# Shaping a minibinder for a HIT domain-containing protein

The target is a HIT domain-containing protein from Bacillota, possibly just one of its domains. Its site is a largely helical surface mixing leucines and aromatic rings with lysines and exposed backbone.

Target sequence: MKNEVKLVNFNNISYLREGSNKQKKCYKILTKTNIFNILKDYMPILVGTIPLNIDIESSDLDIVCQVDDFEIFENTLFDNFSKYKYFRIEHKEKNITVCNFIVESMEIEIYASNEQSHKTNGYRHMIIEYKLLNLYGEKFRESIIELKKEGIKTEPAFAKLLNLNGNPYEELLKCEGYLLDKTY

Starting 92-residue minibinder: GEEAERRLRELVERVRTDPDVDEAEVLRELAELFGLDAPAGPASNVPAFHEGVRAIRENAGLSPEERERLVEALRDLMFEFNMRALRERAAQ

The two are predicted to dock like this:
């Protein structure tokens, strides 16, 4: 019998149960708050550094959502999450809602737009970064974490280690074509 | 197997220790070692390392142990490229 390497399925949060201590703690928080069930009709995806195990002490939980009716969505956010510390909803533009609150010292941010969640730059960056971490191994991962501890943001840290010139956020997206993987 | 690993380790050492190393030449030597197309112009090293890892893992003539050693040597090469770029930026 052969063991096959399985890729993480980022369409749900179940992978957090078997992950690092931080990921297991985040799984408990997300389950306790019931966020993914409450927001199930808005294509919620957990993105950012915690899914990738490149988080630092100050890292938060980032969730992207797809929304058509922002008034209904914001009412849902208020009805379910306004009980948490530092709850706020901000309108960045007419088609962007950002919601923040804190649970057990973990900052949670929900970012909602018209885009399908898997087409957002946040999701695309995460998938590219995931593939790069798998490609280049543990020394690369450790170097990313050290740069982030020095205050460098995630995408700039990847661009720095890969010697990419220009806007890190745009240059990393160009890597999608090189990172061919089997389906998730 | 052993010859490919030795050549990779020589490339690793050259990138780590030679301040005048021509990175484009190292990438061409890497491409030659695995029968890949050389990268065109000034470009990221991501495609070359990605294709190198693929070539190693798809090589049925290598044992699983040989594949793992070659992948680790290739990752060490990539690490040395990254450290070189960081040292050069810090010196400016």
């Amino acid at each position: 019998m052969k063991n096959e390497v399985k890729l993480v399925n980022f369409n749900n949060i179940s992978y957090l149960r078997e992950g690092s201590n931080k990921q297991k703690k985040c799984y408990k928080i997300l389950t306790k708050t019931n966020i993914f069930n409450i927001l199930k009709d808005y294509m919620p995806i957990l993105v950012g550094t915690i899914p990738l195990n490149i988080d630092i002490e100050s890292s938060d939980l980032d969730i992207v959502c797809q929304v058509d009716d922002f008034e209904i969505f914001e009412n849902t956010l208020f009805d379910n999450f306004s009980k948490y510390k530092y709850f706020r909803i901000e309108h960045k533009e007419k088609n962007i809602t950002v919601c923040n609150f804190i649970v057990e010292s973990m900052e949670i941010e929900i970012y909602a737009s018209n885009e399908q969640s898997h087409k957002t730059n946040g999701y695309r960056h995460m998938i590219i970064e995931y593939k790069l971490l798998n490609l280049y191994g543990e020394k690369f991962r450790e170097s990313i974490i050290e740069l982030k501890k020095e205050g460098i943001k995630t995408e700039p840290a990847f661009a720095k280690l890969l010697n990419l010139n220009g806007n890190p956020y745009e240059e990393l997206l160009k890597c999608e074509g090189y990172l061919l993987d089997k389906t998730y | 197997g052993e010859e490919a690993e030795r050549r990779l380790r020589e490339l690793v050492e050259r990138v780590r220790t030679d301040p005048d190393v021509d990175e484009a030449e190292v990438l061409r030597e890497l491409a030659e070692l695995f029968g890949l197309d050389a990268p065109a112009g000034p470009a990221s090293n991501v495609p070359a390392f990605h294709e190198g890892v693929r070539a190693i893992r798809e090589n049925a003539g290598l044992s699983p142990e040989e594949r793992e050693r070659l992948v680790e040597a290739l990752r060490d090469l990539m690490f040395e490229f990254n450290m070189r770029a960081l040292r050069e930026r810090a010196a400016q």

The binder's helix 3 initially meets target L132, L135, Y136, L162 and Y178, while helix 4 runs from around target N134 and K139 to K160 and N163. All structures and binding outcomes here are computed, not measured. Each round alters the working design, the best so far.

## Round 1: R75Y and N82R

Q: Do R75Y and N82R make the binder stick better?

A: No, predicted binding worsens. On helix 4, binder R75 hydrogen-bonds to the backbone of target N134 and L135, and binder N82 to that of L161. Losing these bonds may matter, but the variant cannot be placed reliably.

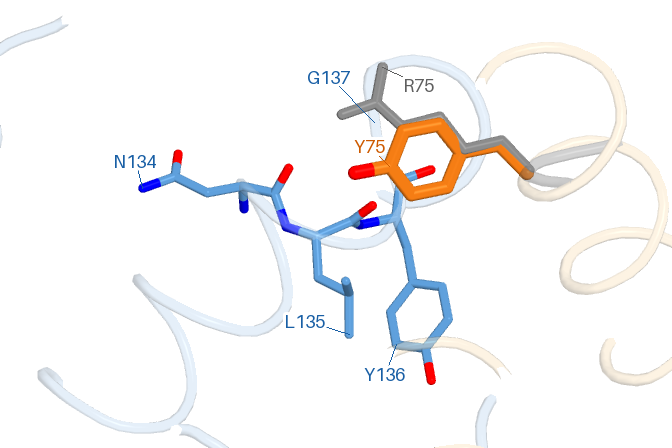
R75Y overlaid on the earlier pose near target N134–G137, with the old side chain gray, the new orange and target residues blue. Here and below, any dashes link polar atoms that lie close in one sampled model; the text follows the consensus of the predictions, so the two can differ.

## Round 2: R89I

Q: Which binds more tightly, the R89I variant or the working design?

A: The working design is predicted to. Its R89, on helix 4, hydrogen-bonds to target N163 and the K160 backbone. Isoleucine's side chain cannot, a likely cost, though the variant's placement is uncertain.

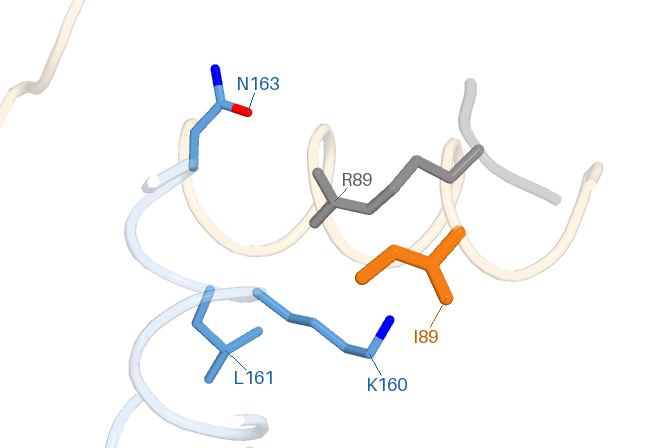
R89I beside target K160, L161 and N163.

## Round 3: F49D and F79Y

Q: Do F49D and F79Y reduce affinity?

A: Yes, computed affinity falls. Binder F49 (helix 3) rests against target Y136, and binder F79 (helix 4) against K139. No dependable arrangement emerges for the variant. Burying aspartate's charge could be costly, but either change may be responsible.

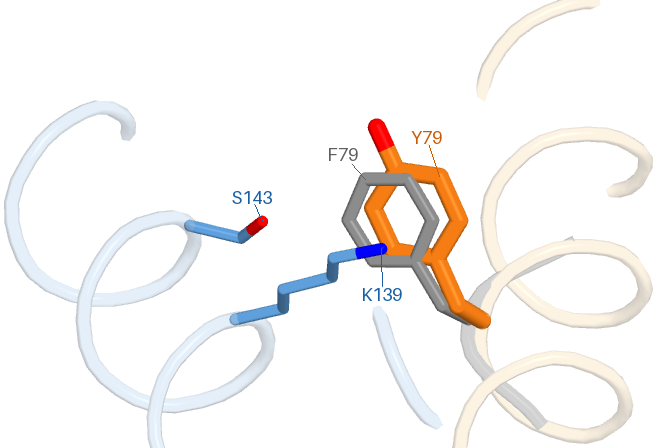
F79Y overlaid on the earlier pose near target K139 and S143.

## Round 4: F49T and R75Q

Q: If the binder carried F49T and R75Q, would binding strengthen?

A: Yes, predicted binding becomes far stronger. Binder T49 keeps contact with target Y136, hydrogen-bonds to it and reaches L135. Binder Q75 retains arginine's backbone bonds and Y136 contact but leaves G137. Binder N45 also gains a hydrogen bond to target Y136, while N82 and L86 lose their packing against target L161. Smaller, neutral polar residues may suit this patch, though neither change is tested alone. Both are kept.

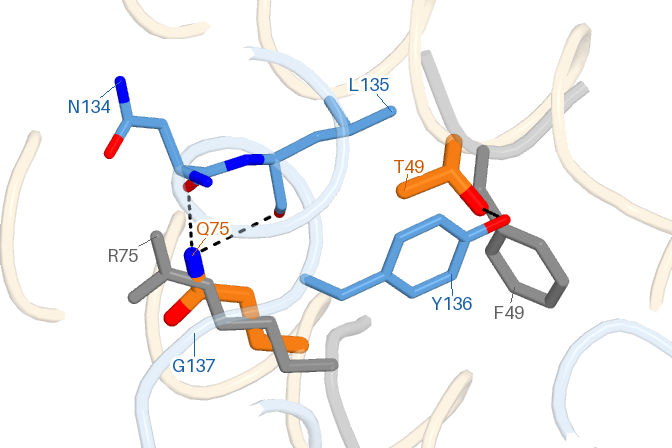
R75Q and F49T beside target N134–G137.

## Round 5: E58R and M78N

Q: How would E58R and M78N change engagement with the target?

A: Modelled engagement weakens greatly. Binder E58 (helix 3) has no stable partner, whereas M78 (helix 4) lies against target Y136. Losing methionine's nonpolar cover is a plausible cause, but the variant's geometry is unresolved.

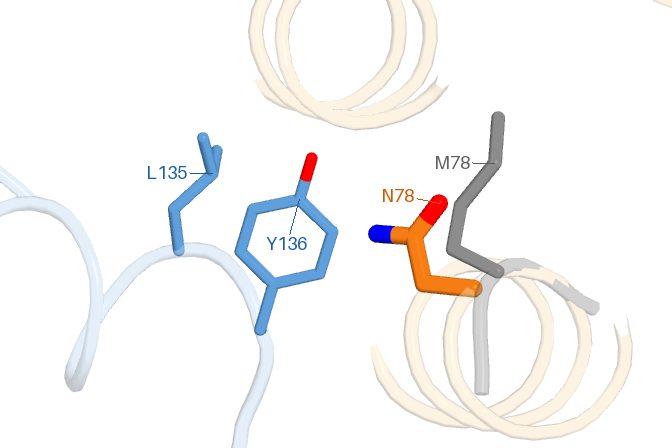
M78N overlaid on the earlier pose near target L135 and Y136.

## Round 6: P64G and E68D

Q: Do P64G and E68D help the binder hold on?

A: No, predicted binding stays roughly level. On helix 4, binder P64 grazes target N3, and binder E68 meets K2 and N3. Neither replacement keeps a steady contact, suggesting this edge contributes little. Neither is kept.

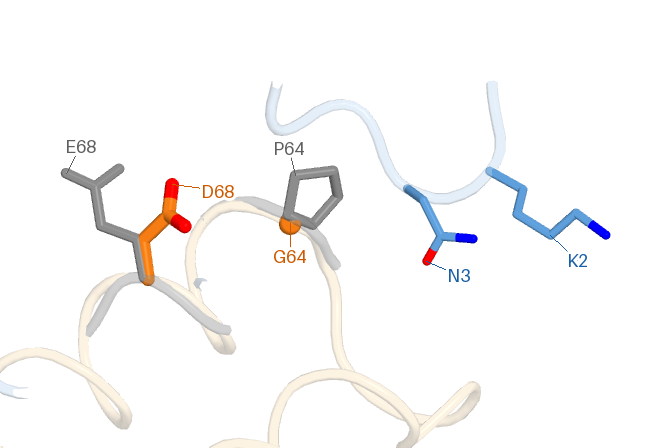
E68D and P64G beside target K2 and N3.

## Round 7: T49S and E58I

Q: Which binds more tightly, the variant with T49S and E58I or the working design?

A: The working design, by a wide predicted margin. Serine lacks the methyl group that may help binder T49 fit against target L135 and Y136. Binder E58 has no lasting contact to lose, but the variant has no reliable pose and E58I cannot be excluded.

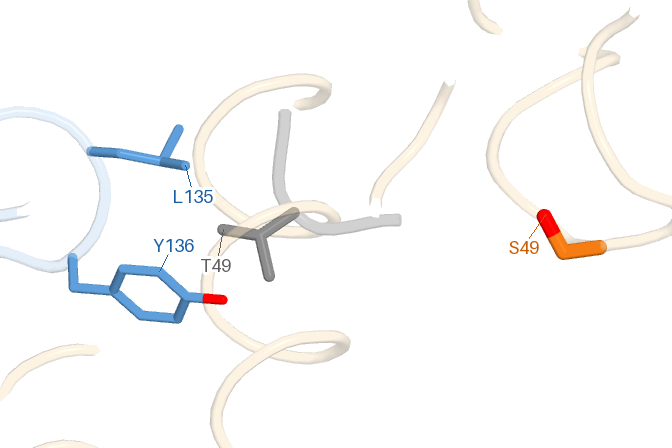
T49S overlaid on the earlier pose near target L135 and Y136.

## Round 8: M83V

Q: Does M83V reduce affinity?

A: No, computed affinity seems steady. Binder M83 (helix 4) only brushes target S143 and L161, so valine probably sacrifices little by falling short of them. M83 stays.

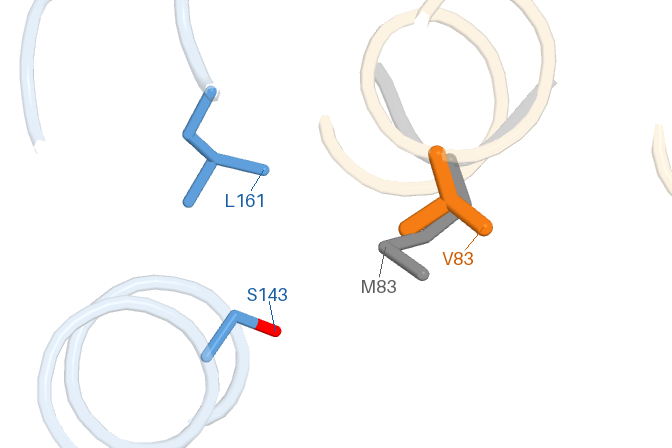
M83V beside target S143 and L161.

## Round 9: N45R and N82Q

Q: Would N45R and N82Q make binding stronger?

A: Yes, it is predicted to strengthen. Binder N82 only skims the target, while the longer Q82 settles against target F140 and L161. Nearby, binder A85 and L86 gain contact with target N163 and L161, respectively. On helix 3, R45 merely grazes target Y136, and binder positions 45, 46 and 49 lose their hydrogen bonds to it. Better helix 4 packing may outweigh those losses. Both changes carry forward.

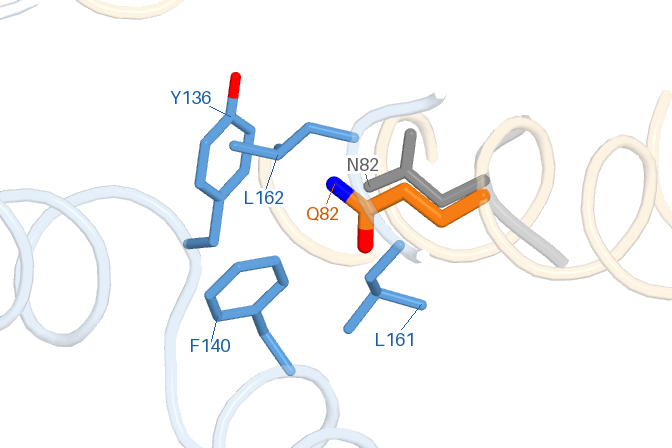
N82Q beside target Y136, F140, L161 and L162.

## Round 10: F79H

Q: How would F79H affect engagement?

A: It weakens modelled engagement. Both rings lie against target K139, but the more polar histidine may suit lysine's hydrocarbon stem less well. Contacts elsewhere shift both ways and do not settle the cause.

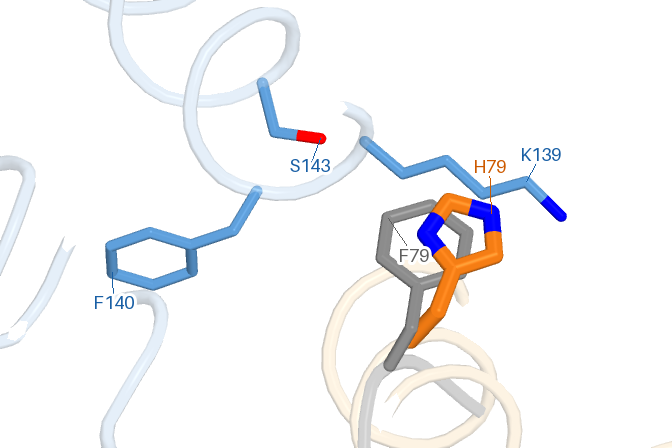
F79H beside target K139, F140 and S143.

## Round 11: V46I

Q: Does V46I make the binder stick better?

A: Yes, predicted binding improves. On helix 3, binder V46 touches target L162, whereas I46 reaches target L164 and C175. The extra carbon probably fills this nonpolar space better. Binder H50 and V53 also gain contact with target D181 and Y184, respectively, and binder R89 bonds to the K160 backbone. V46I is kept.

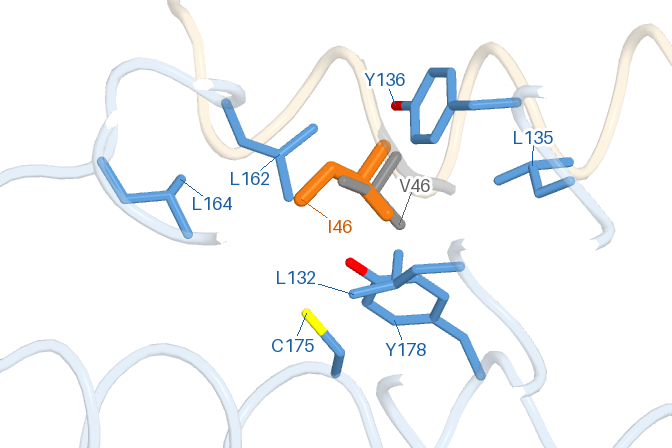
V46I among target residues including L162, L164 and C175.

## Round 12: V53I and R57K

Q: Which holds more tightly, the variant with V53I and R57K or the working design?

A: The working design is predicted to, by far. On helix 3, binder V53 nestles against target L135 and Y184, while binder R57 brushes V5 and Y184. Isoleucine might crowd its neighbours, but without a trustworthy pose the cause stays open.

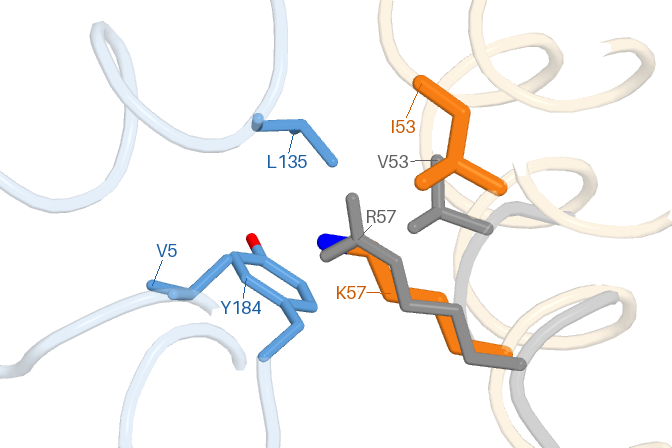
R57K and V53I overlaid on the earlier pose near target V5, L135 and Y184.

## Round 13: R57L

Q: Does R57L lower affinity?

A: Yes, computed affinity drops sharply. A long, charged side chain becomes shorter and nonpolar, and the binder's placement turns uncertain. Arginine's faint contacts with target V5 and Y184 do not explain so large an effect.

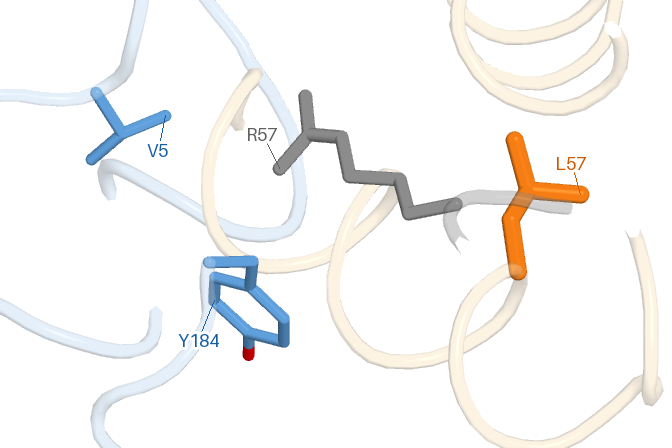
R57L overlaid on the earlier pose near target V5 and Y184.

## Round 14: V53Y and L86R

Q: With V53Y and L86R, would binding get stronger?

A: No, it is expected to weaken greatly. Tyrosine adds bulk where binder V53 meets target L135 and Y184. Arginine adds positive charge where binder L86 (helix 4) meets target K160 and L161. Crowding or repulsion could contribute, but the variant's contacts are unknown.

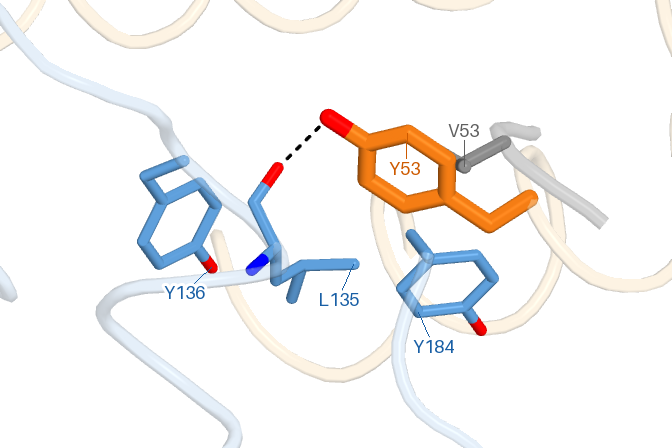
V53Y beside target L135, Y136 and Y184.

## Round 15: F79Y and Q82E

Q: What would F79Y and Q82E do to engagement?

A: Predicted engagement becomes far weaker. Binder Y79 still meets target K139, but binder E82 loses glutamine's packing against F140 and L161, and binder I46 leaves L164. A charge at 82 may suit that nonpolar patch poorly, although tyrosine could also contribute.

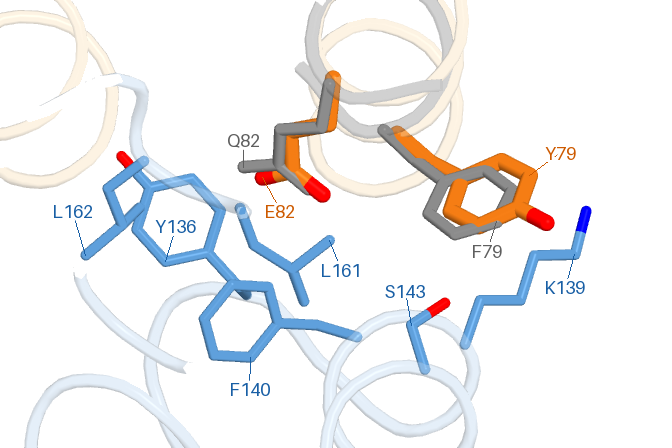
Q82E and F79Y near target Y136, K139, F140 and L161.

## Round 16: V53F and Q75R

Q: Do V53F and Q75R improve the binder's grip?

A: No, modelled binding is much worse. Binder F53 still meets target L135 and Y184, and binder R75 adds contact with G137 and the N134 backbone. However, binder P42, I46 and H50 lose links to target N163, L164 and Y184, respectively. The bulkier residues may displace helix 3.

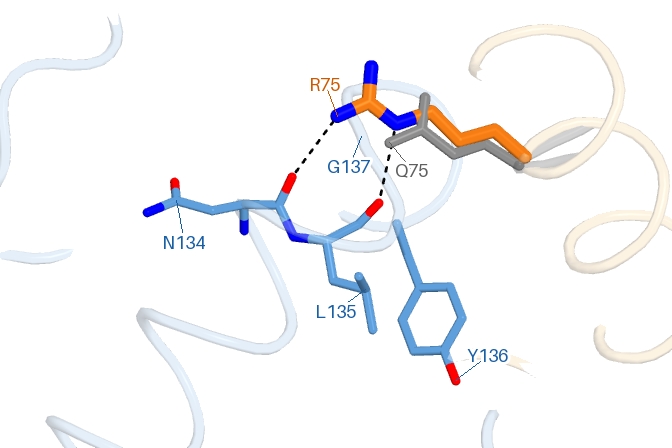
Q75R beside target N134–G137.

## Round 17: R57K and Q75R

Q: Which binds more tightly, the variant with R57K and Q75R or the working design?

A: The prediction favors the working design. Binder K57 leans on target Y184, and binder R75 again reaches N134 and G137. Yet binder H50 loses its hold on target Y184, and binder P42 leaves N163, perhaps outweighing the gains.

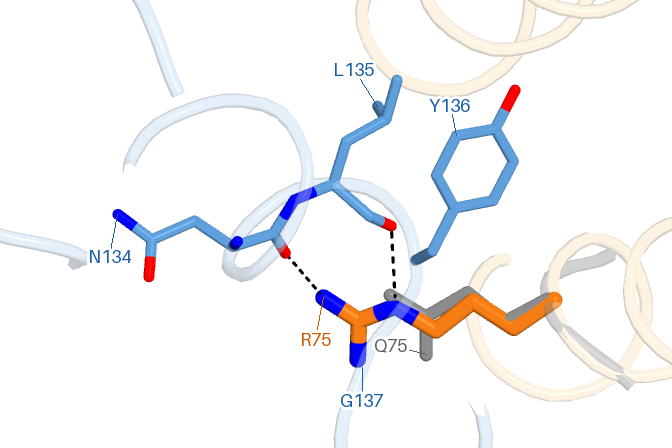
Q75R beside target N134, L135, Y136 and G137.

## What this target wants

The best design comes from round 11 and carries N45R, V46I, F49T, R75Q and N82Q. It has a confidently modelled interface and far better predicted binding than the start.

Final sequence: GEEAERRLRELVERVRTDPDVDEAEVLRELAELFGLDAPAGPASRIPATHEGVRAIRENAGLSPEERERLVEALQDLMFEFQMRALRERAAQ

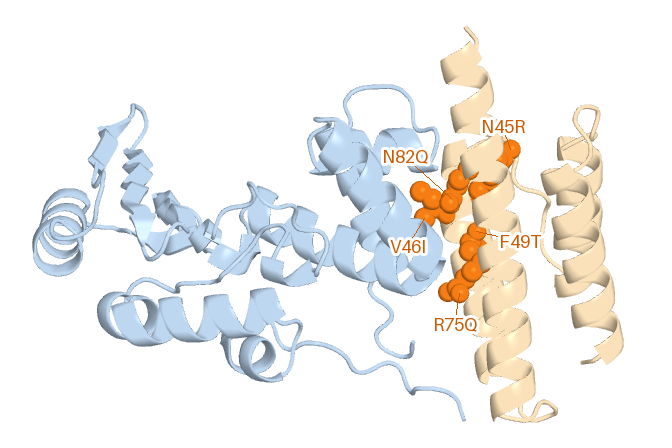
The final complex, with the target pale blue, the binder pale orange and side chains differing from the start as orange spheres.

On binder helix 3, the predictions favor closely fitted side chains: isoleucine at 46 against target L164 and C175, threonine at 49 beside L135 and Y136, and valine at 53 against L135 and Y184. Binder H50, never varied, hydrogen-bonds to target Y184 and the Y178 backbone. Arginine is favored at 57 for unclear reasons.

On helix 4, they favor glutamine at 75 for the target's L135 backbone, glutamine at 82 against F140 and L161, and arginine at 89 for N163 and the K160 backbone. Binder M78, F79 and L86 supply nonpolar packing, while the untested D76 forms a salt bridge with target K139.

The predictions argue directly against R57L, F79H and R89I. More tentatively, since these changes come in pairs, they discourage extra bulk at 53 or 75, acids at 49 or 82, serine at 49, asparagine at 78, tyrosine at 79 and arginine at 82 or 86.